# Side-chain swaps in an antibody Fv against a bacterial ubiquitin-like domain-containing protein

The target is a ubiquitin-like domain-containing protein from bacteria.

Target sequence: MSQDNKSPGENSGKDHNDDDVVLEIATPNGVFRGTFDKNEKVEKVIKEVVKDRDLAEGDAFELYYGDVHLEPVNRPLVSFGLKKGRYKLTLVATGSGV

Starting Fv, numbered sequentially along each chain: VH: QVQLQESGPGLVKPSETLSLTCTVSGFSISPAIIHWVRQAPGKGLEWLGVIFGIGLTAYNTPFTSRLTISVDTSKNQFSLKLSSVTAADTAVYYCARQQDTALDHWGQGTLVTVSS VL: EIVLTQSPDFQSVTPKEKVTITCRASQSVSDFLHWYQQKPDQSPKLLIKHVSTLESGIPSRFSGSGSGTDFTLTINSLEAEDAATYYCQQLIVLRSTFGQGTKLEIK

Co-folded model of the target and the binder:
Amino acid sequence: MSQDNKSPGENSGKDHNDDDVVLEIATPNGVFRGTFDKNEKVEKVIKEVVKDRDLAEGDAFELYYGDVHLEPVNRPLVSFGLKKGRYKLTLVATGSGV
Amino acid sequence: QVQLQESGPGLVKPSETLSLTCTVSGFSISPAIIHWVRQAPGKGLEWLGVIFGIGLTAYNTPFTSRLTISVDTSKNQFSLKLSSVTAADTAVYYCARQQDTALDHWGQGTLVTVSS
Amino acid sequence: EIVLTQSPDFQSVTPKEKVTITCRASQSVSDFLHWYQQKPDQSPKLLIKHVSTLESGIPSRFSGSGSGTDFTLTINSLEAEDAATYYCQQLIVLRSTFGQGTKLEIK
């Protein structure tokens, strides 16, 4: 009964060890390493990596798994099959600012 | 129970298109990542390509002009089409699920023979 | 393309002996290296993921080690049912490759 009714956005205090996605992300400024919840949006991952790696905030960035562009960026990691486990991704600059 | 099962015609004539399906059950298809791998008789494993449940794909470079991998979420099926086949395409074809970058479940494989 | 080269291609072995199979990558695959066993007329079966983590149900006589470019699968005290072909696989990025395989036969 109703096991899925609390999935969106609420911090219930539940342990989410099965939800951990460990990412190694190659960037123009070195490698980012971090852990995300599988429900985290791609756009939030990009923002955190840009901040952590001191990348230019005016630049547009895209996140790739191999040759596959992870878009649209408002989707969660899990929608691209990125669940509990370790993955290597690439962050690519696509141009300077608007 | 995670299950994958390949099916297809078994025999294909040269120059025609090889068409296979992989029917899956026991896991959600939309967040899935499915690989296709083949094995010619007496030979090793050859990676062909990958598809996400949401339809994104990547192909092994020699096959990019001949290979199409697709998904039909309403049927829980992934499909492979390989055009312009020759005897070199005779192989057992497998579909396999990626979990944590490993291929943790494989179908039983289906033999496709390319012959006149 | 990341090339995986296994050694040896073939080995005839006596039961109870230790067997070592190597896999060398043409460039670093970090720890995104997995091992599969394939018995005659069967599908490949995942043995070890991420270099050294045994899959559920795999006997403890199997172990894996290595990092970066050089990896080893070890079978301590070989059993008759271990006669098979063994493959390493990298999936550091979505484009996977397999080693050419190592066939083990029982003497």

All structures, and all verdicts on whether a swap strengthens, weakens or maintains binding, are computed rather than measured.

## 1. Heavy-chain Q99S

Heavy-chain Q99S scores far below the parent sequence, here the starting Fv. The glutamine, in CDR-H3, only grazes target K83, yet with serine the complex cannot be modelled reliably. So slight a contact does not explain the loss, and the glutamine may instead help to shape its own loop.

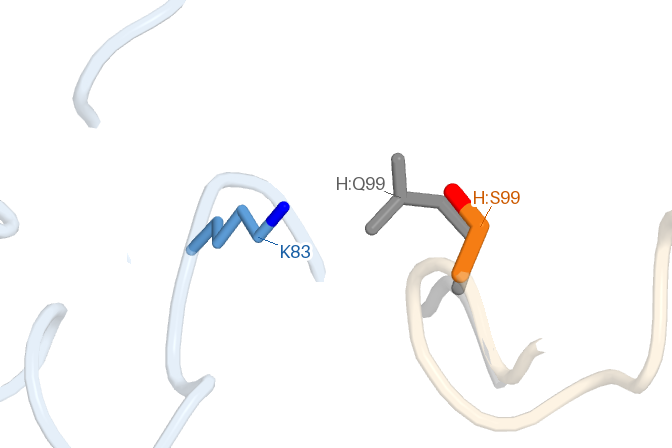
Heavy-chain Q99S is overlaid on the parent pose near target K83, with the old side chain gray, the new one orange and the target blue. Here and below, any dashes link polar atoms that lie close in one sampled model; the text goes by what most predictions agree on, which may be fewer bonds.

## 2. Heavy-chain I54W

In CDR-H2, heavy-chain I54W is expected to hurt binding severely. The isoleucine rests against target F80, whereas the tryptophan candidate has no dependable pose. Both side chains are hydrophobic, which suggests that the indole is too large or poorly shaped for this site.

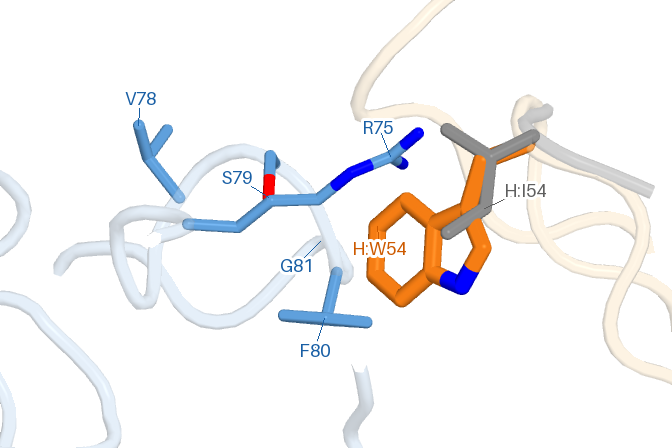
Heavy-chain I54W is overlaid on the parent pose beside target R75, V78, S79, F80 and G81.

## 3. Heavy-chain P31S

Heavy-chain P31S outperforms the parent sequence in silico. At this CDR-H1 position, proline and serine both lie against target V78 and form a backbone-to-backbone hydrogen bond with target G81, so the contacts leave the gain unexplained. Removing the proline ring may let the loop settle more comfortably. The swap is carried forward.

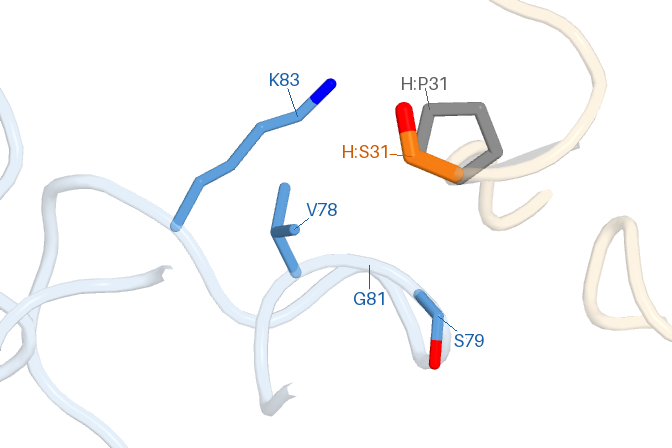
Heavy-chain P31S is shown with target V78, S79, G81 and K83.

## 4. Heavy-chain Q99D

The heavy-chain Q99D candidate scores far below the new parent sequence. The glutamine's glancing contact with target K83 gives way to an uncertain complex, even though aspartate could in principle pair with lysine. Serine and aspartate are both shorter than glutamine, so its length may matter to CDR-H3.

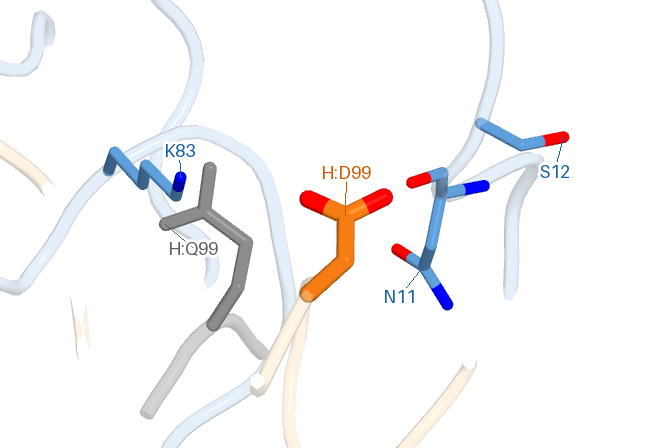
Heavy-chain Q99D is shown with target N11, S12 and K83.

## 5. Light-chain R95F

Light-chain R95F underperforms by a wide margin in silico. The arginine reaches from CDR-L3 to form a salt bridge with target D67, and with phenylalanine no convincing binding mode emerges. An uncharged ring cannot replace that ion pair, which is the likely source of the loss.

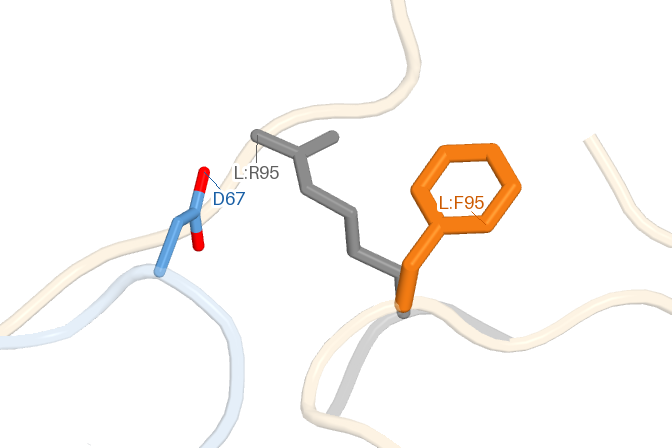
Light-chain R95F is placed on the parent pose next to target D67.

## 6. Heavy-chain D100F

Heavy-chain D100F is expected to hurt considerably. This CDR-H3 aspartate sits against target G85 and hydrogen-bonds to the backbone of target R86. The candidate cannot be placed with confidence, plausibly because phenylalanine adds bulk beside the target strand and lacks a side-chain oxygen to accept the bond.

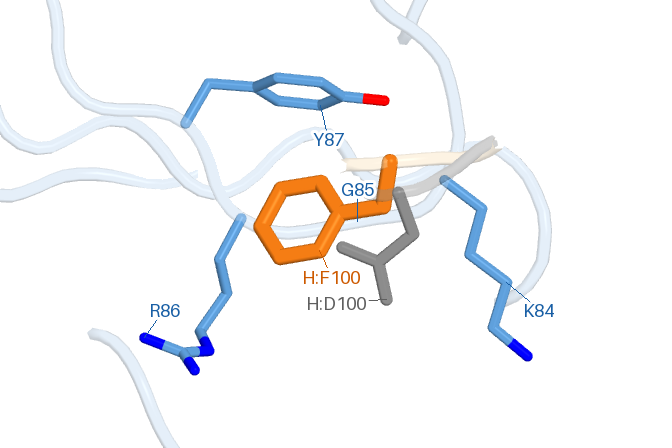
Heavy-chain D100F is overlaid on the parent pose along target K84, G85, R86 and Y87.

## 7. Heavy-chain T101L

With heavy-chain T101L, the Fv scores far below the parent sequence. The threonine, also in CDR-H3, nestles against target Y87, while leucine leaves the pose unresolved. Although leucine often suits aromatic neighbours, its extra length may crowd this one, or the loop may depend on the threonine hydroxyl.

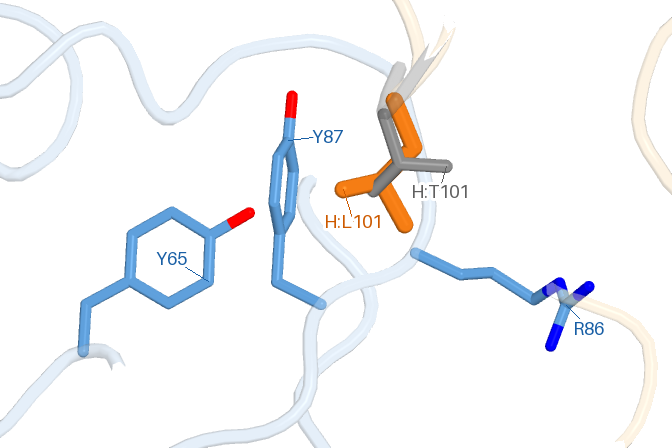
Heavy-chain T101L is placed on the parent pose near target Y65, R86 and Y87.

## 8. Heavy-chain D100Q

Heavy-chain D100Q strongly underperforms in silico. Aspartate's fit against target G85 and its bond to the R86 backbone are replaced by no reliable arrangement. Since glutamine can also accept hydrogen bonds, polarity alone seems insufficient. A need for aspartate's short reach or its charge would account for both this result and the phenylalanine one.

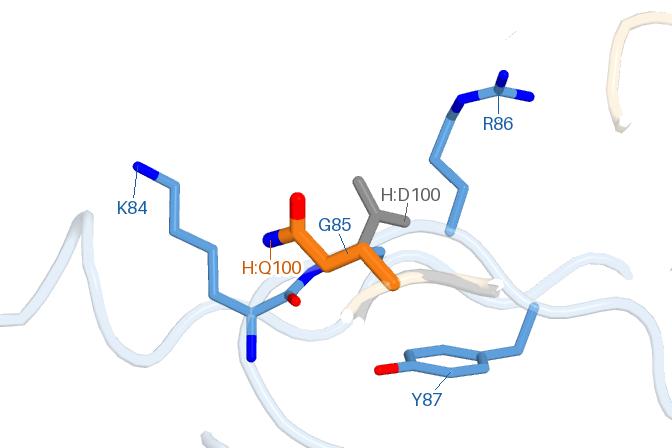
Heavy-chain D100Q is overlaid on the parent pose along target K84, G85, R86 and Y87.

## 9. Light-chain V93N

Light-chain V93N is expected to help binding. In the parent sequence, this CDR-L3 valine brushes target Y65, G66 and K88, and asparagine keeps only the faint contacts with Y65 and G66. Nothing gained at the interface explains the result, though a polar amide may suit a loosely packed position better. The swap joins heavy-chain P31S in the parent sequence.

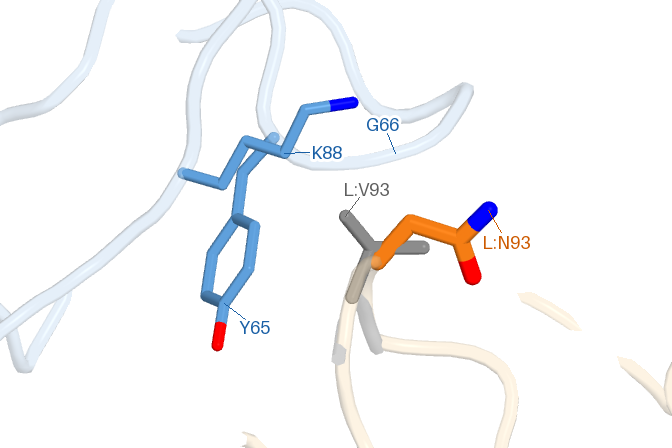
Light-chain V93N is shown with target Y65, G66 and K88.

## 10. Light-chain R95K

Light-chain R95K scores about level with the parent sequence. Lysine preserves the salt bridge that arginine makes with target D67. Set beside the phenylalanine candidate, this implies that positive charge matters more here than the guanidinium group itself. The parent sequence retains arginine.

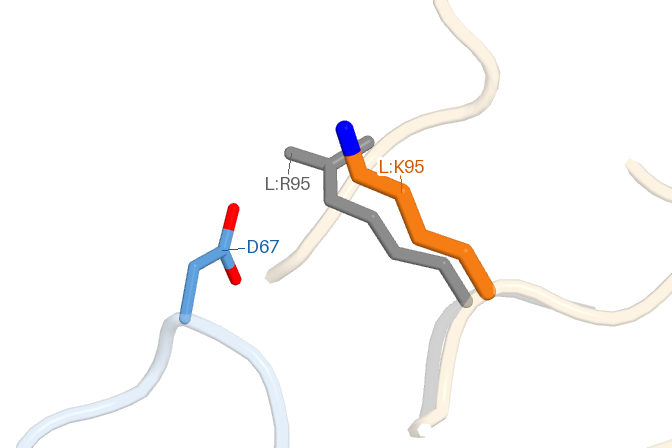
Light-chain R95K is shown with target D67.

## 11. Heavy-chain D100Q in the current parent sequence

Repeated with light-chain N93 present, heavy-chain D100Q again scores far below the parent sequence. Aspartate still engages target G85 and the R86 backbone, and glutamine again yields no trustworthy complex. The change in CDR-L3 does not appear to relax this preference.

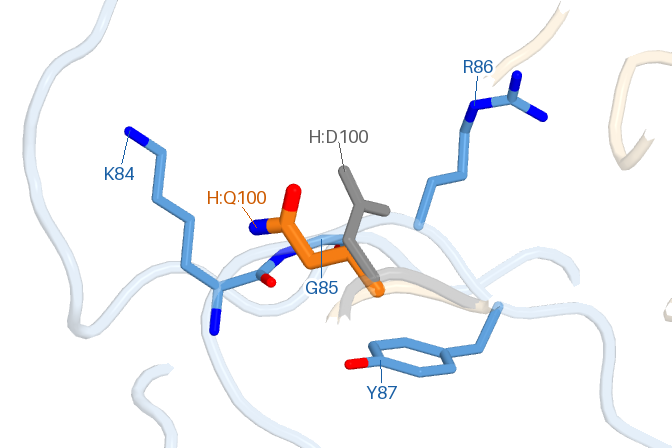
Heavy-chain D100Q is placed on the current parent pose beside target K84, G85, R86 and Y87.

## 12. Heavy-chain L56Y

In silico, heavy-chain L56Y greatly underperforms the parent sequence. The CDR-H2 leucine covers target V68 and F80, but the tyrosine candidate finds no well-defined position on the target. As with heavy-chain I54W, a larger aromatic group may disrupt close aliphatic packing around F80.

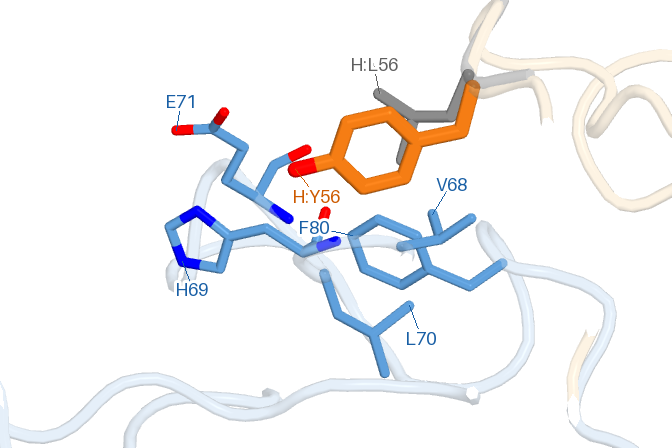
Heavy-chain L56Y is overlaid on the parent pose among target V68, H69, L70, E71 and F80.

## 13. Light-chain D31W

The CDR-L1 swap, light-chain D31W, is expected to hurt badly. Aspartate forms a salt bridge with target R86, and with tryptophan the modelled complex becomes unreliable. An indole can stack against arginine, but that possibility apparently does not make up for the missing charge.

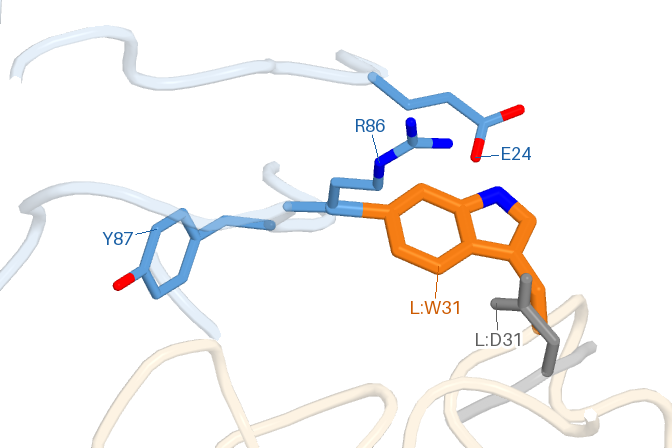
Light-chain D31W is shown with target E24, R86 and Y87.

## 14. Heavy-chain S31D

Heavy-chain S31D scores far below the parent sequence. Serine lies against target V78, whereas aspartate gives no credible pose. Proline and serine, both neutral, each support a modelled complex, so the cost may come from bringing a carboxylate up to the hydrophobic valine.

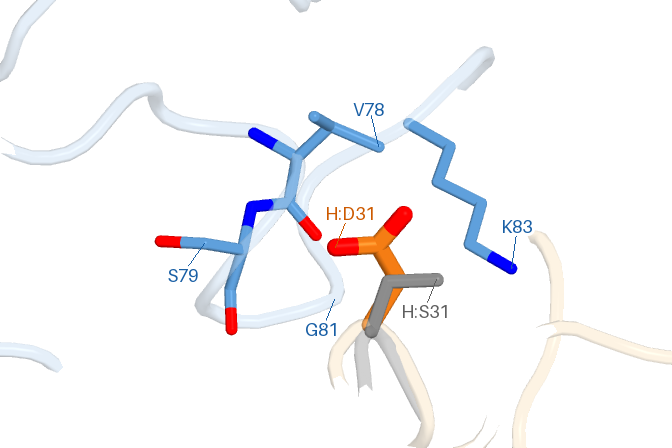
Heavy-chain S31D is placed on the parent pose near target V78, S79, G81 and K83.

## 15. Light-chain S30D

The light-chain S30D candidate scores above the parent sequence. The CDR-L1 serine has no persistent contact with the target, while aspartate forms a salt bridge with target K88. It also approaches the like charge of target E24, but the new attraction seems to outweigh that repulsion. The swap is kept.

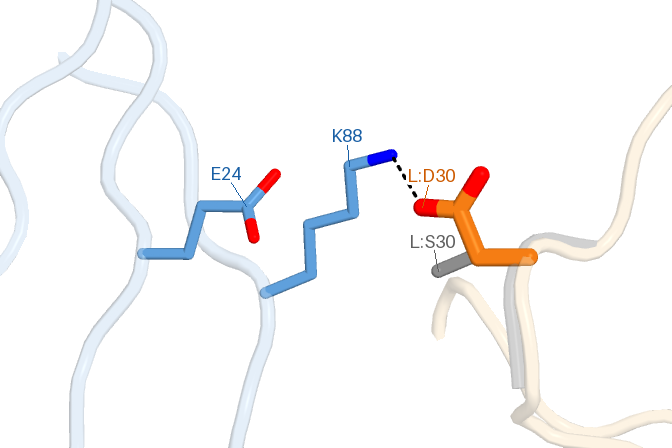
Light-chain S30D is shown with target E24 and K88.

## 16. Heavy-chain Q98V

Heavy-chain Q98V underperforms the parent sequence in silico. The CDR-H3 glutamine hydrogen-bonds to target Y65, whereas the shorter, nonpolar valine makes no lasting contact. Loss of that bond probably explains the decline, and glutamine stays.

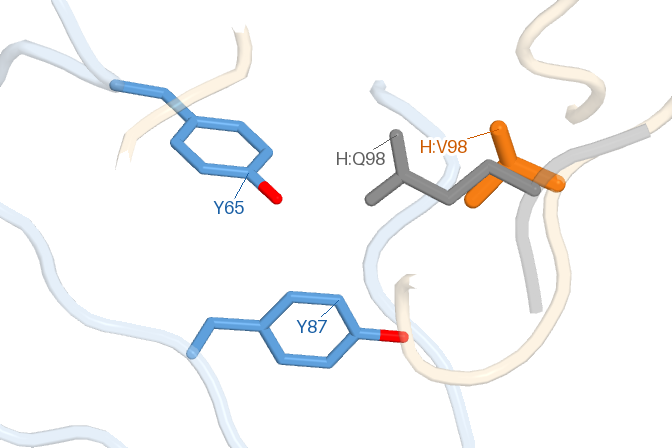
Heavy-chain Q98V is shown with target Y65 and Y87.

## The final design and what the predictions favor

The best candidate carries heavy-chain P31S + light-chain V93N + light-chain S30D. It scores far above the starting Fv, and its interface is predicted with confidence. In this complex, heavy-chain S31 rests against target V78 and hydrogen-bonds to target K83.

Final sequence: VH: QVQLQESGPGLVKPSETLSLTCTVSGFSISSAIIHWVRQAPGKGLEWLGVIFGIGLTAYNTPFTSRLTISVDTSKNQFSLKLSSVTAADTAVYYCARQQDTALDHWGQGTLVTVSS VL: EIVLTQSPDFQSVTPKEKVTITCRASQSVDDFLHWYQQKPDQSPKLLIKHVSTLESGIPSRFSGSGSGTDFTLTINSLEAEDAATYYCQQLINLRSTFGQGTKLEIK

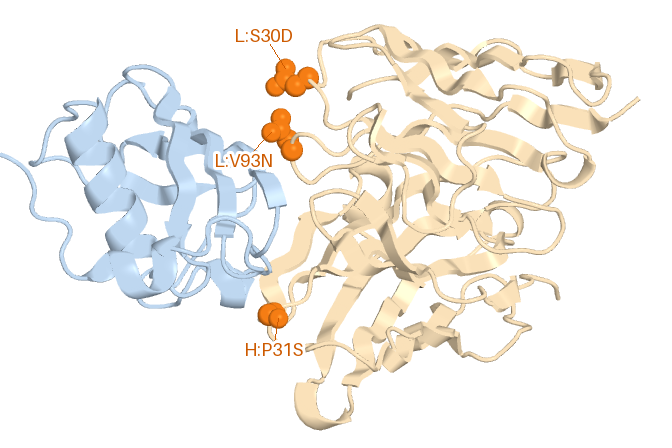
The final complex shows the target in pale blue and the Fv in pale orange, with side chains that differ from the start as orange spheres.

The predictions favor closely fitted hydrophobic side chains over target Y65, V68, F80 and G81. Heavy-chain I33, F52, I54 and L56 and light-chain L94 provide this cover. Of these, only heavy-chain 54 and 56 are varied, and both prefer their aliphatic residue to the larger aromatic one tried.

In CDR-H3, the favored residues are polar: heavy-chain Q98 bonds to target Y65, the short, acidic heavy-chain D100 bonds to the target R86 backbone, and the compact heavy-chain T101 meets target Y87. Glutamine is preferred at heavy-chain 99 despite its marginal contact. Elsewhere, small, neutral serine suits heavy-chain 31, and asparagine ranks above valine at light-chain 93.

The light chain supplies complementary charges, with aspartates at 30 and 31 for target K88 and R86, and arginine or lysine at 95 for target D67. Light-chain F32 and I92 add packing against target K88. The changes to avoid, on these predictions, are replacing salt-bridge partners with aromatic rings, enlarging heavy-chain 54, 56, 100 or 101, shortening heavy-chain 98 or 99, and placing a negative charge at heavy-chain 31.